The target is a bacterial DUF5615 domain-containing protein.

Target sequence: MFKVIPIYCDEDVDILIKPLLEAKGFKVLTTLDEKMLKASDIQQIEYAIKKRYIFLTHNRAHFEELYTELIAKSIDHPGVIIATRRNVYELARRVSKVLSGYTQENIKNKLLYV

Starting minibinder, the first baseline: QEEAVIEIMRGALRIAREFMALPRPNQASADAATKRIRALLDKEFAKLPDTPETRKQKQIMPEQFPSGLESYLQ

Backbone model:
Amino acid sequence: MFKVIPIYCDEDVDILIKPLLEAKGFKVLTTLDEKMLKASDIQQIEYAIKKRYIFLTHNRAHFEELYTELIAKSIDHPGVIIATRRNVYELARRVSKVLSGYTQENIKNKLLYV
Amino acid sequence: QEEAVIEIMRGALRIAREFMALPRPNQASADAATKRIRALLDKEFAKLPDTPETRKQKQIMPEQFPSGLESYLQ
Repeated sequence: MFKVIPIYCDEDVDILIKPLLEAKGFKVLTTLDEKMLKASDIQQIEYAIKKRYIFLTHNRAHFEELYTELIAKSIDHPGVIIATRRNVYELARRVSKVLSGYTQENIKNKLLYV
Repeated sequence: QEEAVIEIMRGALRIAREFMALPRPNQASADAATKRIRALLDKEFAKLPDTPETRKQKQIMPEQFPSGLESYLQ
């Protein structure tokens, strides 16, 4: 039985990403789904860490800064995907391809670019 | 010290950003950026106190950048 890796999408990510990735067999959660629409970026990543969700964002500069803080404090995280702004179908293709090469265990602490 | 590690990481991320800004990034330029990042990390972590925290940080960082830069090529 394959384990579904939950992907938690930042509010900037096109909402169509959810049905596109779900069609490829991933579990996808948005900030709306988790009632986190007004949460700060720190609160978002802390929530993803607590829930062991992989975090998907377009906000490279801010989340790279948060990532450096996690490493500096030796705090583990479930993996972060920083994606350029692409049409949502291309984004879904790249995200699903990258994730197909990982398990929840070996994506831990990774910073991935797509 | 946390601030020292943050600054080292900022340097590594700058190299990653330069790689992604190339007009045609490929495996060769990914390998070159990875080598630059590894050299930076090796040099700068050698200046830090040898603690359980710095050992963990040093082990995590080299594994992250090969996979992170290669994922951009996908």

All structures and binding outcomes described here are computed predictions, not measurements.

Trial 1 is Y72F, in the binder's third helix. Tyr72 rests against the target's Tyr113, and its backbone hydrogen-bonds to target Arg94 and Tyr113. Does this variant weaken or strengthen the association?

Result: It is predicted to do neither, and the baseline stays. Phe72 keeps both Tyr113 contacts and loses the Arg94 bond, suggesting that the tyrosine hydroxyl contributes little.

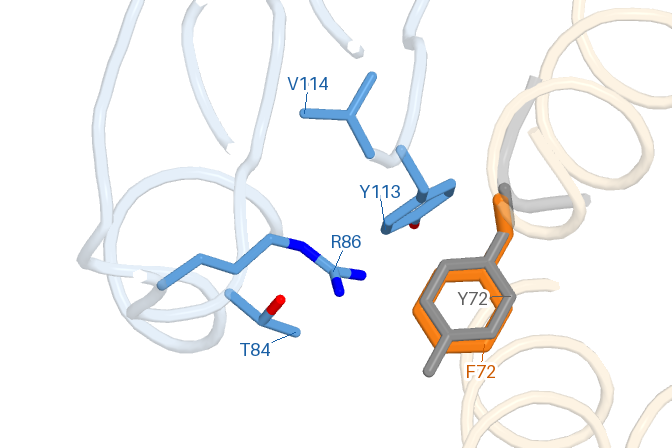
Y72F near target Arg86, Tyr113 and Val114, with the old side chain gray, the new one orange and target residues blue. Here and below, any dashes link polar atoms that lie close in one sampled model; the text goes by what most predictions agree on, which may be fewer bonds.

Trial 2 makes R10A and R17E in the first helix. Binder Arg10 forms a salt bridge with target Glu65, while Arg17 sits near the similarly charged target Arg60. What do these swaps do to affinity?

Result: They reduce predicted affinity and are dropped. The binder adopts a different pose, with Ala10 grazing target Ala23 and Glu17 pairing with target Lys24. Removing two positive charges and adding a negative one may make this helix a poorer match for the target's Glu64 and Glu65.

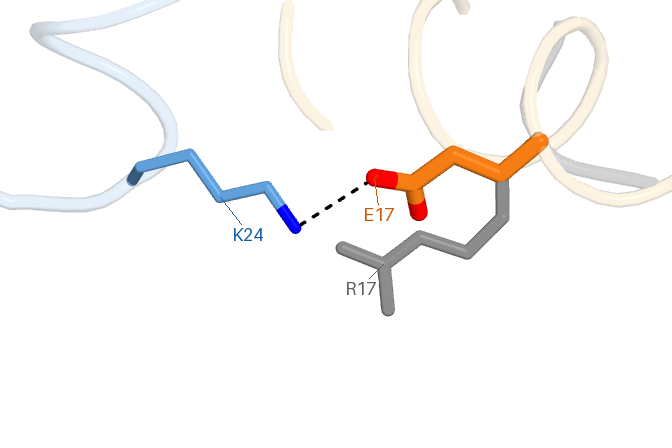
R17E with target Lys24, the old binder superimposed on the variant's pose.

Trial 3 combines V5D and M20V. In the first helix, Val5 lies against target Ala72 and Met20 against target Tyr113. Could the pair weaken the interaction?

Result: Yes, it is predicted to, so the baseline stands. The binder can no longer be placed reliably. A charge in a nonpolar contact could be responsible, as could a side chain too short to reach Tyr113.

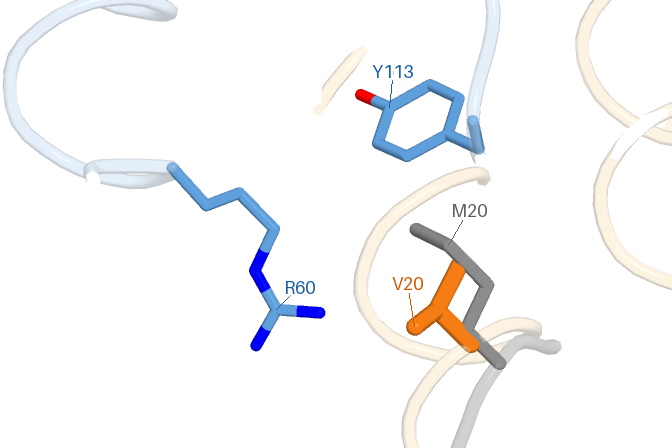
M20V with target Arg60 and Tyr113.

Trial 4 brings M9A and G68S. Met9, in the first helix, contacts target Tyr67, Thr68 and Ile71. Gly68, in the third, only skims the target strand from Leu111 to Tyr113. With these swaps, is binding tightened or loosened?

Result: Tightened, by the look of the prediction, and both swaps enter the baseline. Binder Ser68 hydrogen-bonds to the backbone of Leu111 and leans on Tyr113. Ala9 retains only target Thr68, which binder Ile6 now reaches too. Serine may satisfy an exposed backbone group while alanine lets the first helix settle closer, but their contributions cannot be separated.

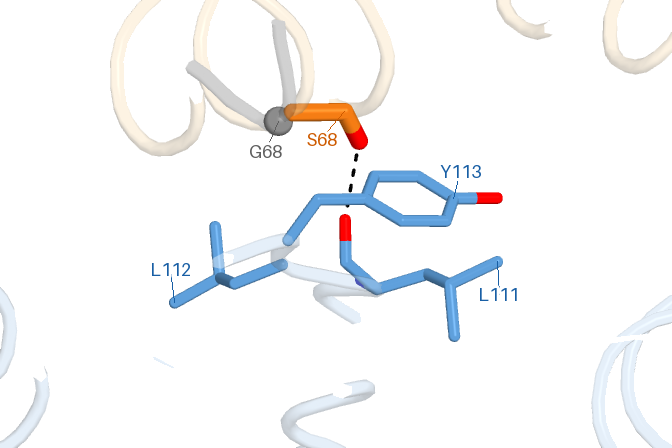
G68S with target Leu111, Leu112 and Tyr113.

Trial 5 pairs I6T with S71H. Binder Ile6 touches target Thr68 and Ala72. Ser71, in the third helix, meets target Val98 and Leu112 and hydrogen-bonds to the Tyr113 backbone. Weaker or stronger: the binder with both swaps?

Result: Neither, as computed, and the baseline is kept. Thr6 makes only faint contact. His71 keeps Val98 and hydrogen-bonds to target Tyr102, while binder Ser68 picks up a bond to the Tyr113 backbone. Gains and losses may roughly cancel.

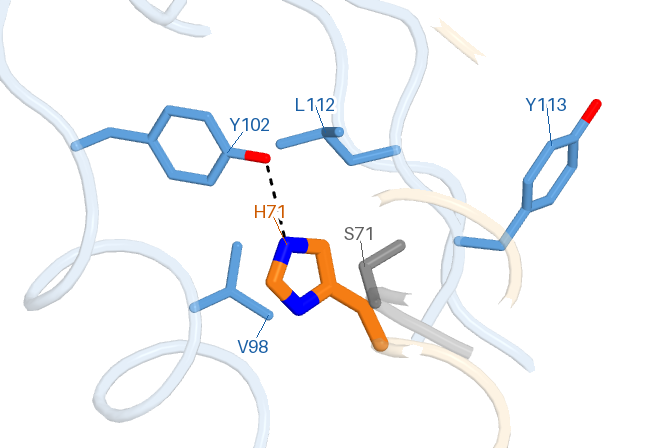
S71H with target Val98, Tyr102, Leu112 and Tyr113.

Trial 6 changes the same residues with I6D and S71K, again starting from Ile6 against target Thr68 and Ala72, and Ser71 against target Val98 and Leu112. Would this hurt how the binder sticks?

Result: Yes, it is predicted to hurt badly, and the swaps are discarded. No dependable binding arrangement emerges. Since threonine and histidine are tolerated together here, the likely trouble is placing charge against largely nonpolar surfaces at one or both sites.

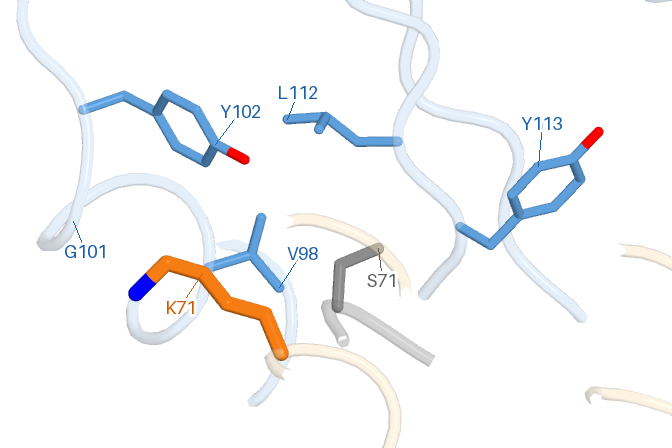
S71K with target Val98, Tyr102, Leu112 and Tyr113.

Trial 7 is S68L alone. Binder Ser68 bonds to the backbone of target Leu111 and touches Tyr113. Does this variant weaken or strengthen the association?

Result: It weakens the modelled association, so serine stays. Leu68 lies against Leu111 and Tyr113 but has no hydroxyl to make the hydrogen bond. In this baseline, leucine's nonpolar contact apparently fails to make up for that loss, or its shape fits poorly.

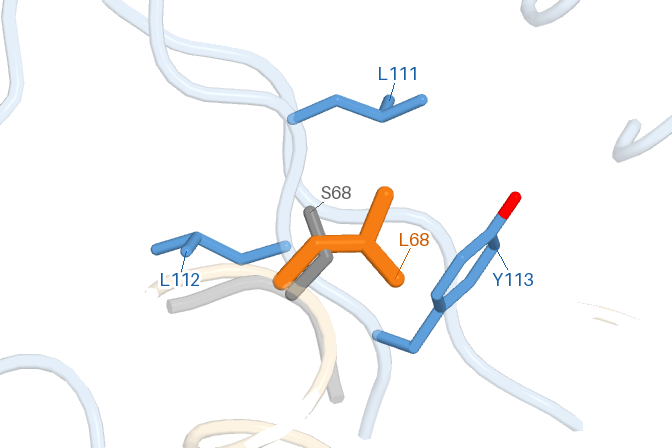
S68L with target Leu111, Leu112 and Tyr113.

Trial 8 makes L13E and F65E. Leu13, in the first helix, rests on target Glu64, while Phe65, in the third, just brushes target Tyr67. What does the pair do to affinity?

Result: It sharply reduces predicted affinity and is dropped. The binder's placement becomes uncertain. Glu13 would face another negative charge at Glu64, and losing two large hydrophobic side chains might also unsettle the binder's own fold.

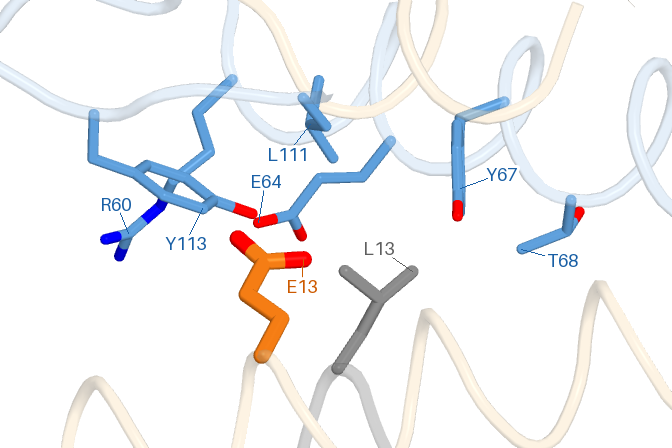
L13E, superimposed on the earlier pose, with target Arg60, Glu64, Tyr67 and Thr68 among the residues drawn.

Trial 9 is I60Y. Ile60, in the third helix, contacts Asn109 in a target loop. Could this swap weaken the interaction?

Result: Unlikely; predicted binding stays similar, and the baseline is unchanged. Tyr60 only grazes target Asp76 and Asn109, so the larger ring seems to find little extra surface to use.

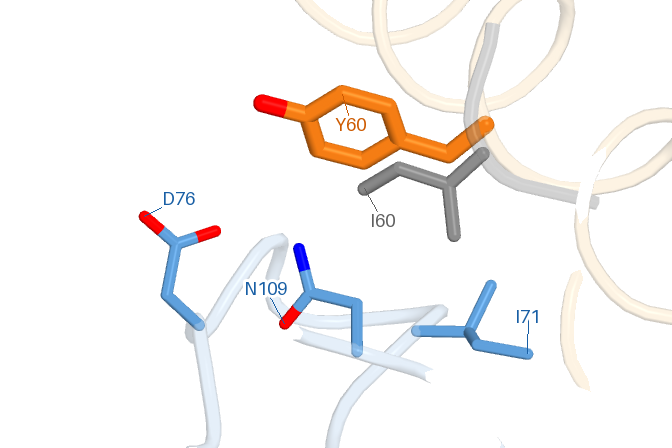
I60Y with target Ile71, Asp76 and Asn109.

Trial 10 combines R17W and Q64E. In the baseline, Arg17 lies near target Arg60 but also forms a salt bridge with target Glu64. Gln64, in the binder's third helix, touches target Tyr67, Lys110 and Leu111 and bonds to the Leu111 backbone. With these swaps, is binding tightened or loosened?

Result: Loosened, according to the prediction, and neither is kept. Trp17 contacts Arg60 and hydrogen-bonds to target Glu64, but the binder's new glutamate holds no lasting contact. A carboxylate cannot donate a hydrogen bond as an amide can and is costly to bury, which may matter alongside the lost salt bridge.

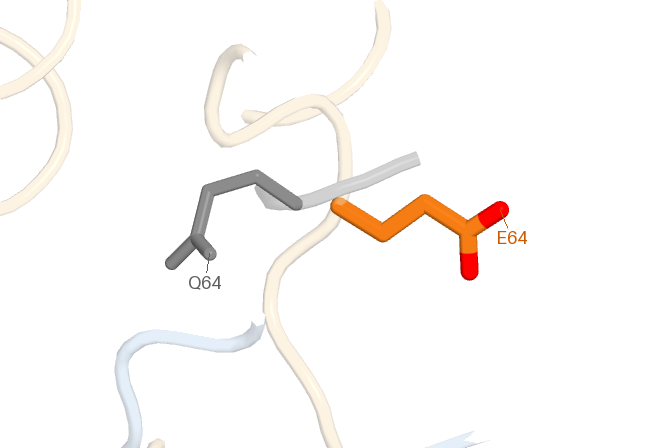
Q64E, with the old binder superimposed on the variant's pose and no target residue near enough to draw.

Trial 11 pairs R17T with S71L. Binder Arg17 bridges to target Glu64, and Ser71 sits by target Val98 and Leu112, bonded to the Tyr113 backbone. Weaker or stronger: the binder with this pair?

Result: Weaker, as modelled, so the baseline holds. Thr17 scarcely reaches the target, and Leu71 meets target Val98 and Tyr102 without a hydrogen bond. Unlike histidine in trial 5, leucine cannot replace serine's bond with one of its own. That may contribute, although the swap at 17 clouds the comparison.

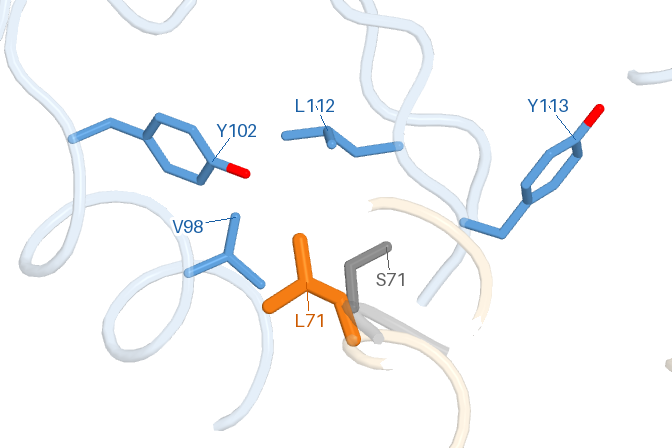
S71L with target Val98, Tyr102, Leu112 and Tyr113.

Trial 12 makes K56R and Q57L in the third helix. Lys56 forms a salt bridge with target Asp76 and bonds to the Ser74 backbone. Gln57 hydrogen-bonds to target Ser74 and the backbones of Ile71 and Ala72. Would these swaps hurt how the binder sticks?

Result: No, no real effect is predicted, and the baseline stays. Arg56 preserves the salt bridge and bonds to Ser74, whereas Leu57 only brushes Ile71. The contacts do not explain why losing glutamine's bonds costs so little.

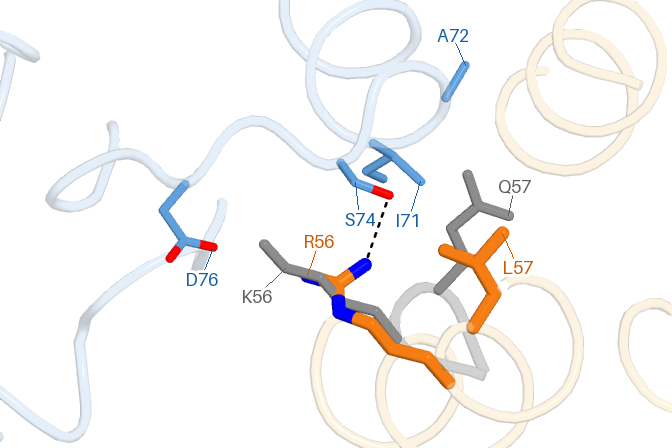
K56R and Q57L with target Ile71, Ala72, Ser74 and Asp76.

Trial 13 combines Q64G and S67A in the third helix. Gln64 touches target Tyr67, Lys110 and Leu111, and Ser67 also rests on Lys110. Does this variant weaken or strengthen the association?

Result: It does neither in the prediction and is not adopted. Gly64 and Ala67 make only glancing contacts, while binder Glu53 gains a hydrogen bond to target Ser74. The glutamine side chain appears dispensable, at least alongside Ala67.

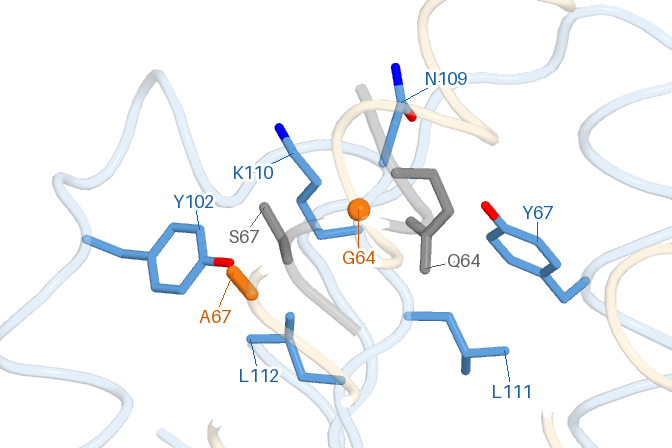
Q64G and S67A with target Tyr67, Tyr102 and Asn109 through Leu112.

Trial 14 makes Q64A and S67A, replacing the same Gln64, bonded to the target's Leu111 backbone, and the same Ser67 beside target Lys110. What does this pair do to affinity?

Result: It raises predicted affinity greatly, and both swaps join the baseline. Ala64 touches the target only lightly, Ala67 lies against Lys110, and binder Phe65 now settles onto target Tyr67. The sole difference from trial 13 is alanine in place of glycine at 64, so that methyl group matters. Alanine probably steadies the helix better than glycine while remaining small enough to allow a close approach. The share due to S67A is not isolated.

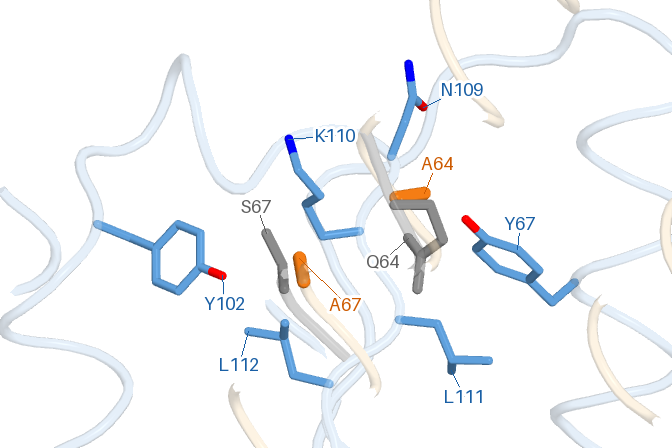
Q64A and S67A with target Tyr67, Tyr102 and Asn109 through Leu112.

Trial 15 brings I60V and A64S. Binder Ile60 contacts target Asn109, and Ala64 skims target Tyr67 and Asn109 through Leu111. Could these swaps weaken the interaction?

Result: Yes, weakening is predicted, and both are dropped. Val60 touches target Ile71 and Asn109, and Ser64 hydrogen-bonds to Tyr67 and the Asn109 backbone. However, binder Phe65 loses Tyr67 and binder Ser71 loses target Leu112. The added bonds may not repay the disturbed packing.

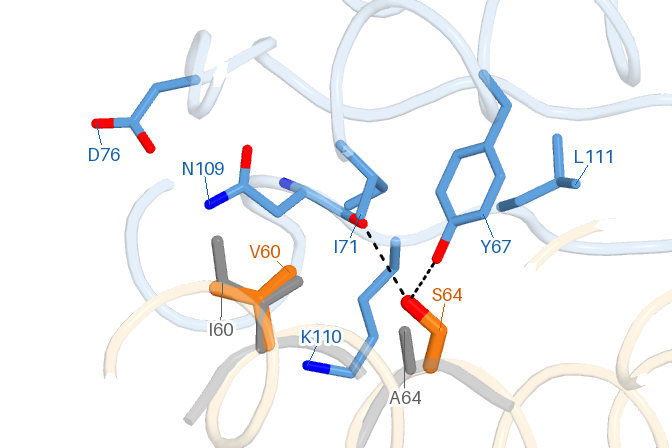
I60V and A64S with target Tyr67, Ile71, Asp76 and Asn109 through Leu111.

Trial 16 pairs I60L with A67S. Binder Ile60 sits against target Asn109, and Ala67 against target Lys110. With these swaps, is binding tightened or loosened?

Result: Loosened, by the look of the modelled complex, so the baseline remains. Leu60 reaches target Ile71, Ser74 and Asn109, and Ser67 bonds to target Tyr102. Meanwhile, binder Gln57 loses its bonds to Ile71 and Ser74, and Phe65 shifts from target Tyr67 to Lys110. As in trial 15, losing that aromatic contact may be part of the cost.

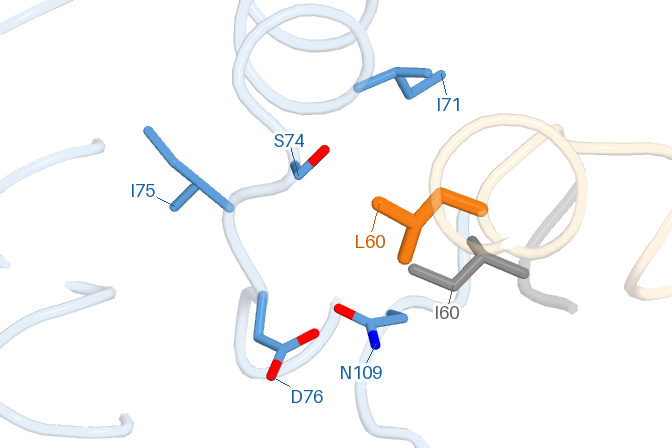
I60L with target Ile71, Ser74, Asp76 and Asn109.

Trial 17 combines R17G and S68I. Binder Arg17 pairs with target Glu64 near Arg60, while Ser68 bonds to the target's Leu111 backbone and touches Tyr113. Weaker or stronger: the binder with both swaps?

Result: Neither, as predicted, and the baseline is retained. Gly17 gives up the salt bridge, and Ile68 lies against Leu111 and Tyr113 without the hydrogen bond, so neither interaction seems essential here. Leucine makes similar contacts in trial 7 yet fares worse. Side-chain shape, the changed baseline or relief of repulsion from Arg60 could account for the difference.

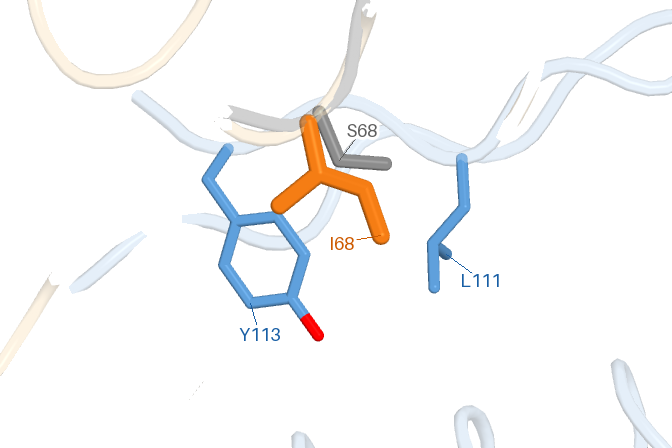
S68I with target Leu111 and Tyr113.

Trial 18 is Q1N, at the binder's amino terminus, where Gln1 has no persistent contact with the target. Would it hurt how the binder sticks?

Result: No, it is actually predicted to help, and it enters the baseline. Asn1 makes no lasting contact either, so the interface offers no explanation.

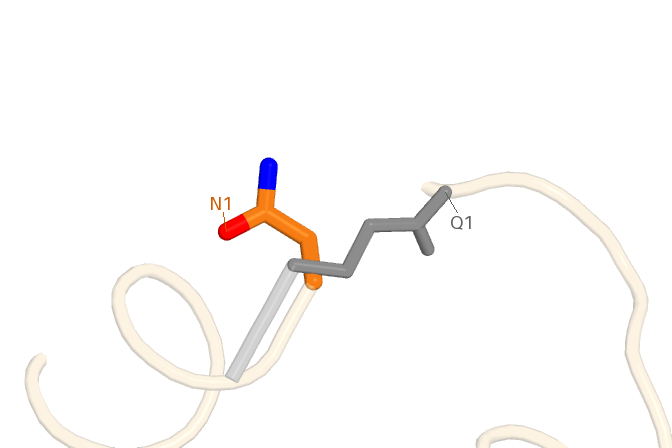
Q1N, with no target residue near enough to draw.

The best design overall carries Q1N, M9A, Q64A, S67A and G68S, and its predicted binding is far better than that of the start.

Final sequence: NEEAVIEIARGALRIAREFMALPRPNQASADAATKRIRALLDKEFAKLPDTPETRKQKQIMPEAFPASLESYLQ

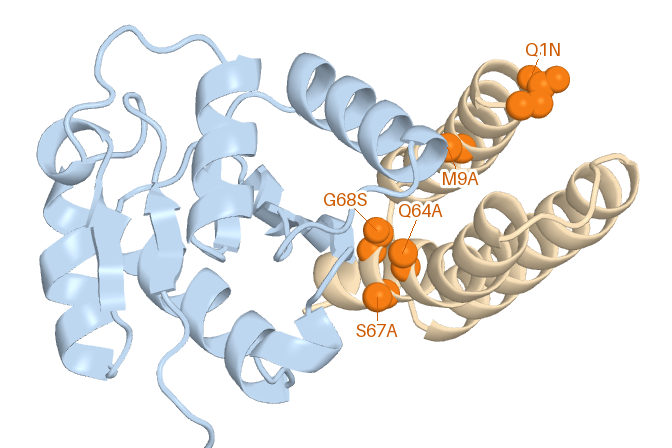
The whole final complex, with the target pale blue, the binder pale orange and side chains that differ from the start as orange spheres.

The predictions favor a binder whose third helix presents small side chains to the target strand from Lys110 to Tyr113. Alanine at 64 and 67 is the best combination tried, and it goes with binder Phe65 resting on target Tyr67 and Ile71. Serines at 68 and 71 bond to the strand's backbone, although isoleucine at 68 and histidine at 71 are tolerated in the pairs tested. Either tyrosine or phenylalanine at 72 suits target Tyr113, and either lysine or arginine at 56 pairs with target Asp76.

On the first helix, the favored design keeps Val5, Ile6, Ala9, Leu13 and Met20 nonpolar, with Arg10 and Arg17 facing target Glu65 and Glu64. The predictions argue against adding acidic residues to the binding face: every variant that does so fares worse, though each carries a second swap. They also discourage leucine at 68 and the paired changes that replace Ile60 while putting serine at 64 or 67. For this target, an extra hydrogen bond appears to be a poor trade when it disturbs the close fit of the helix.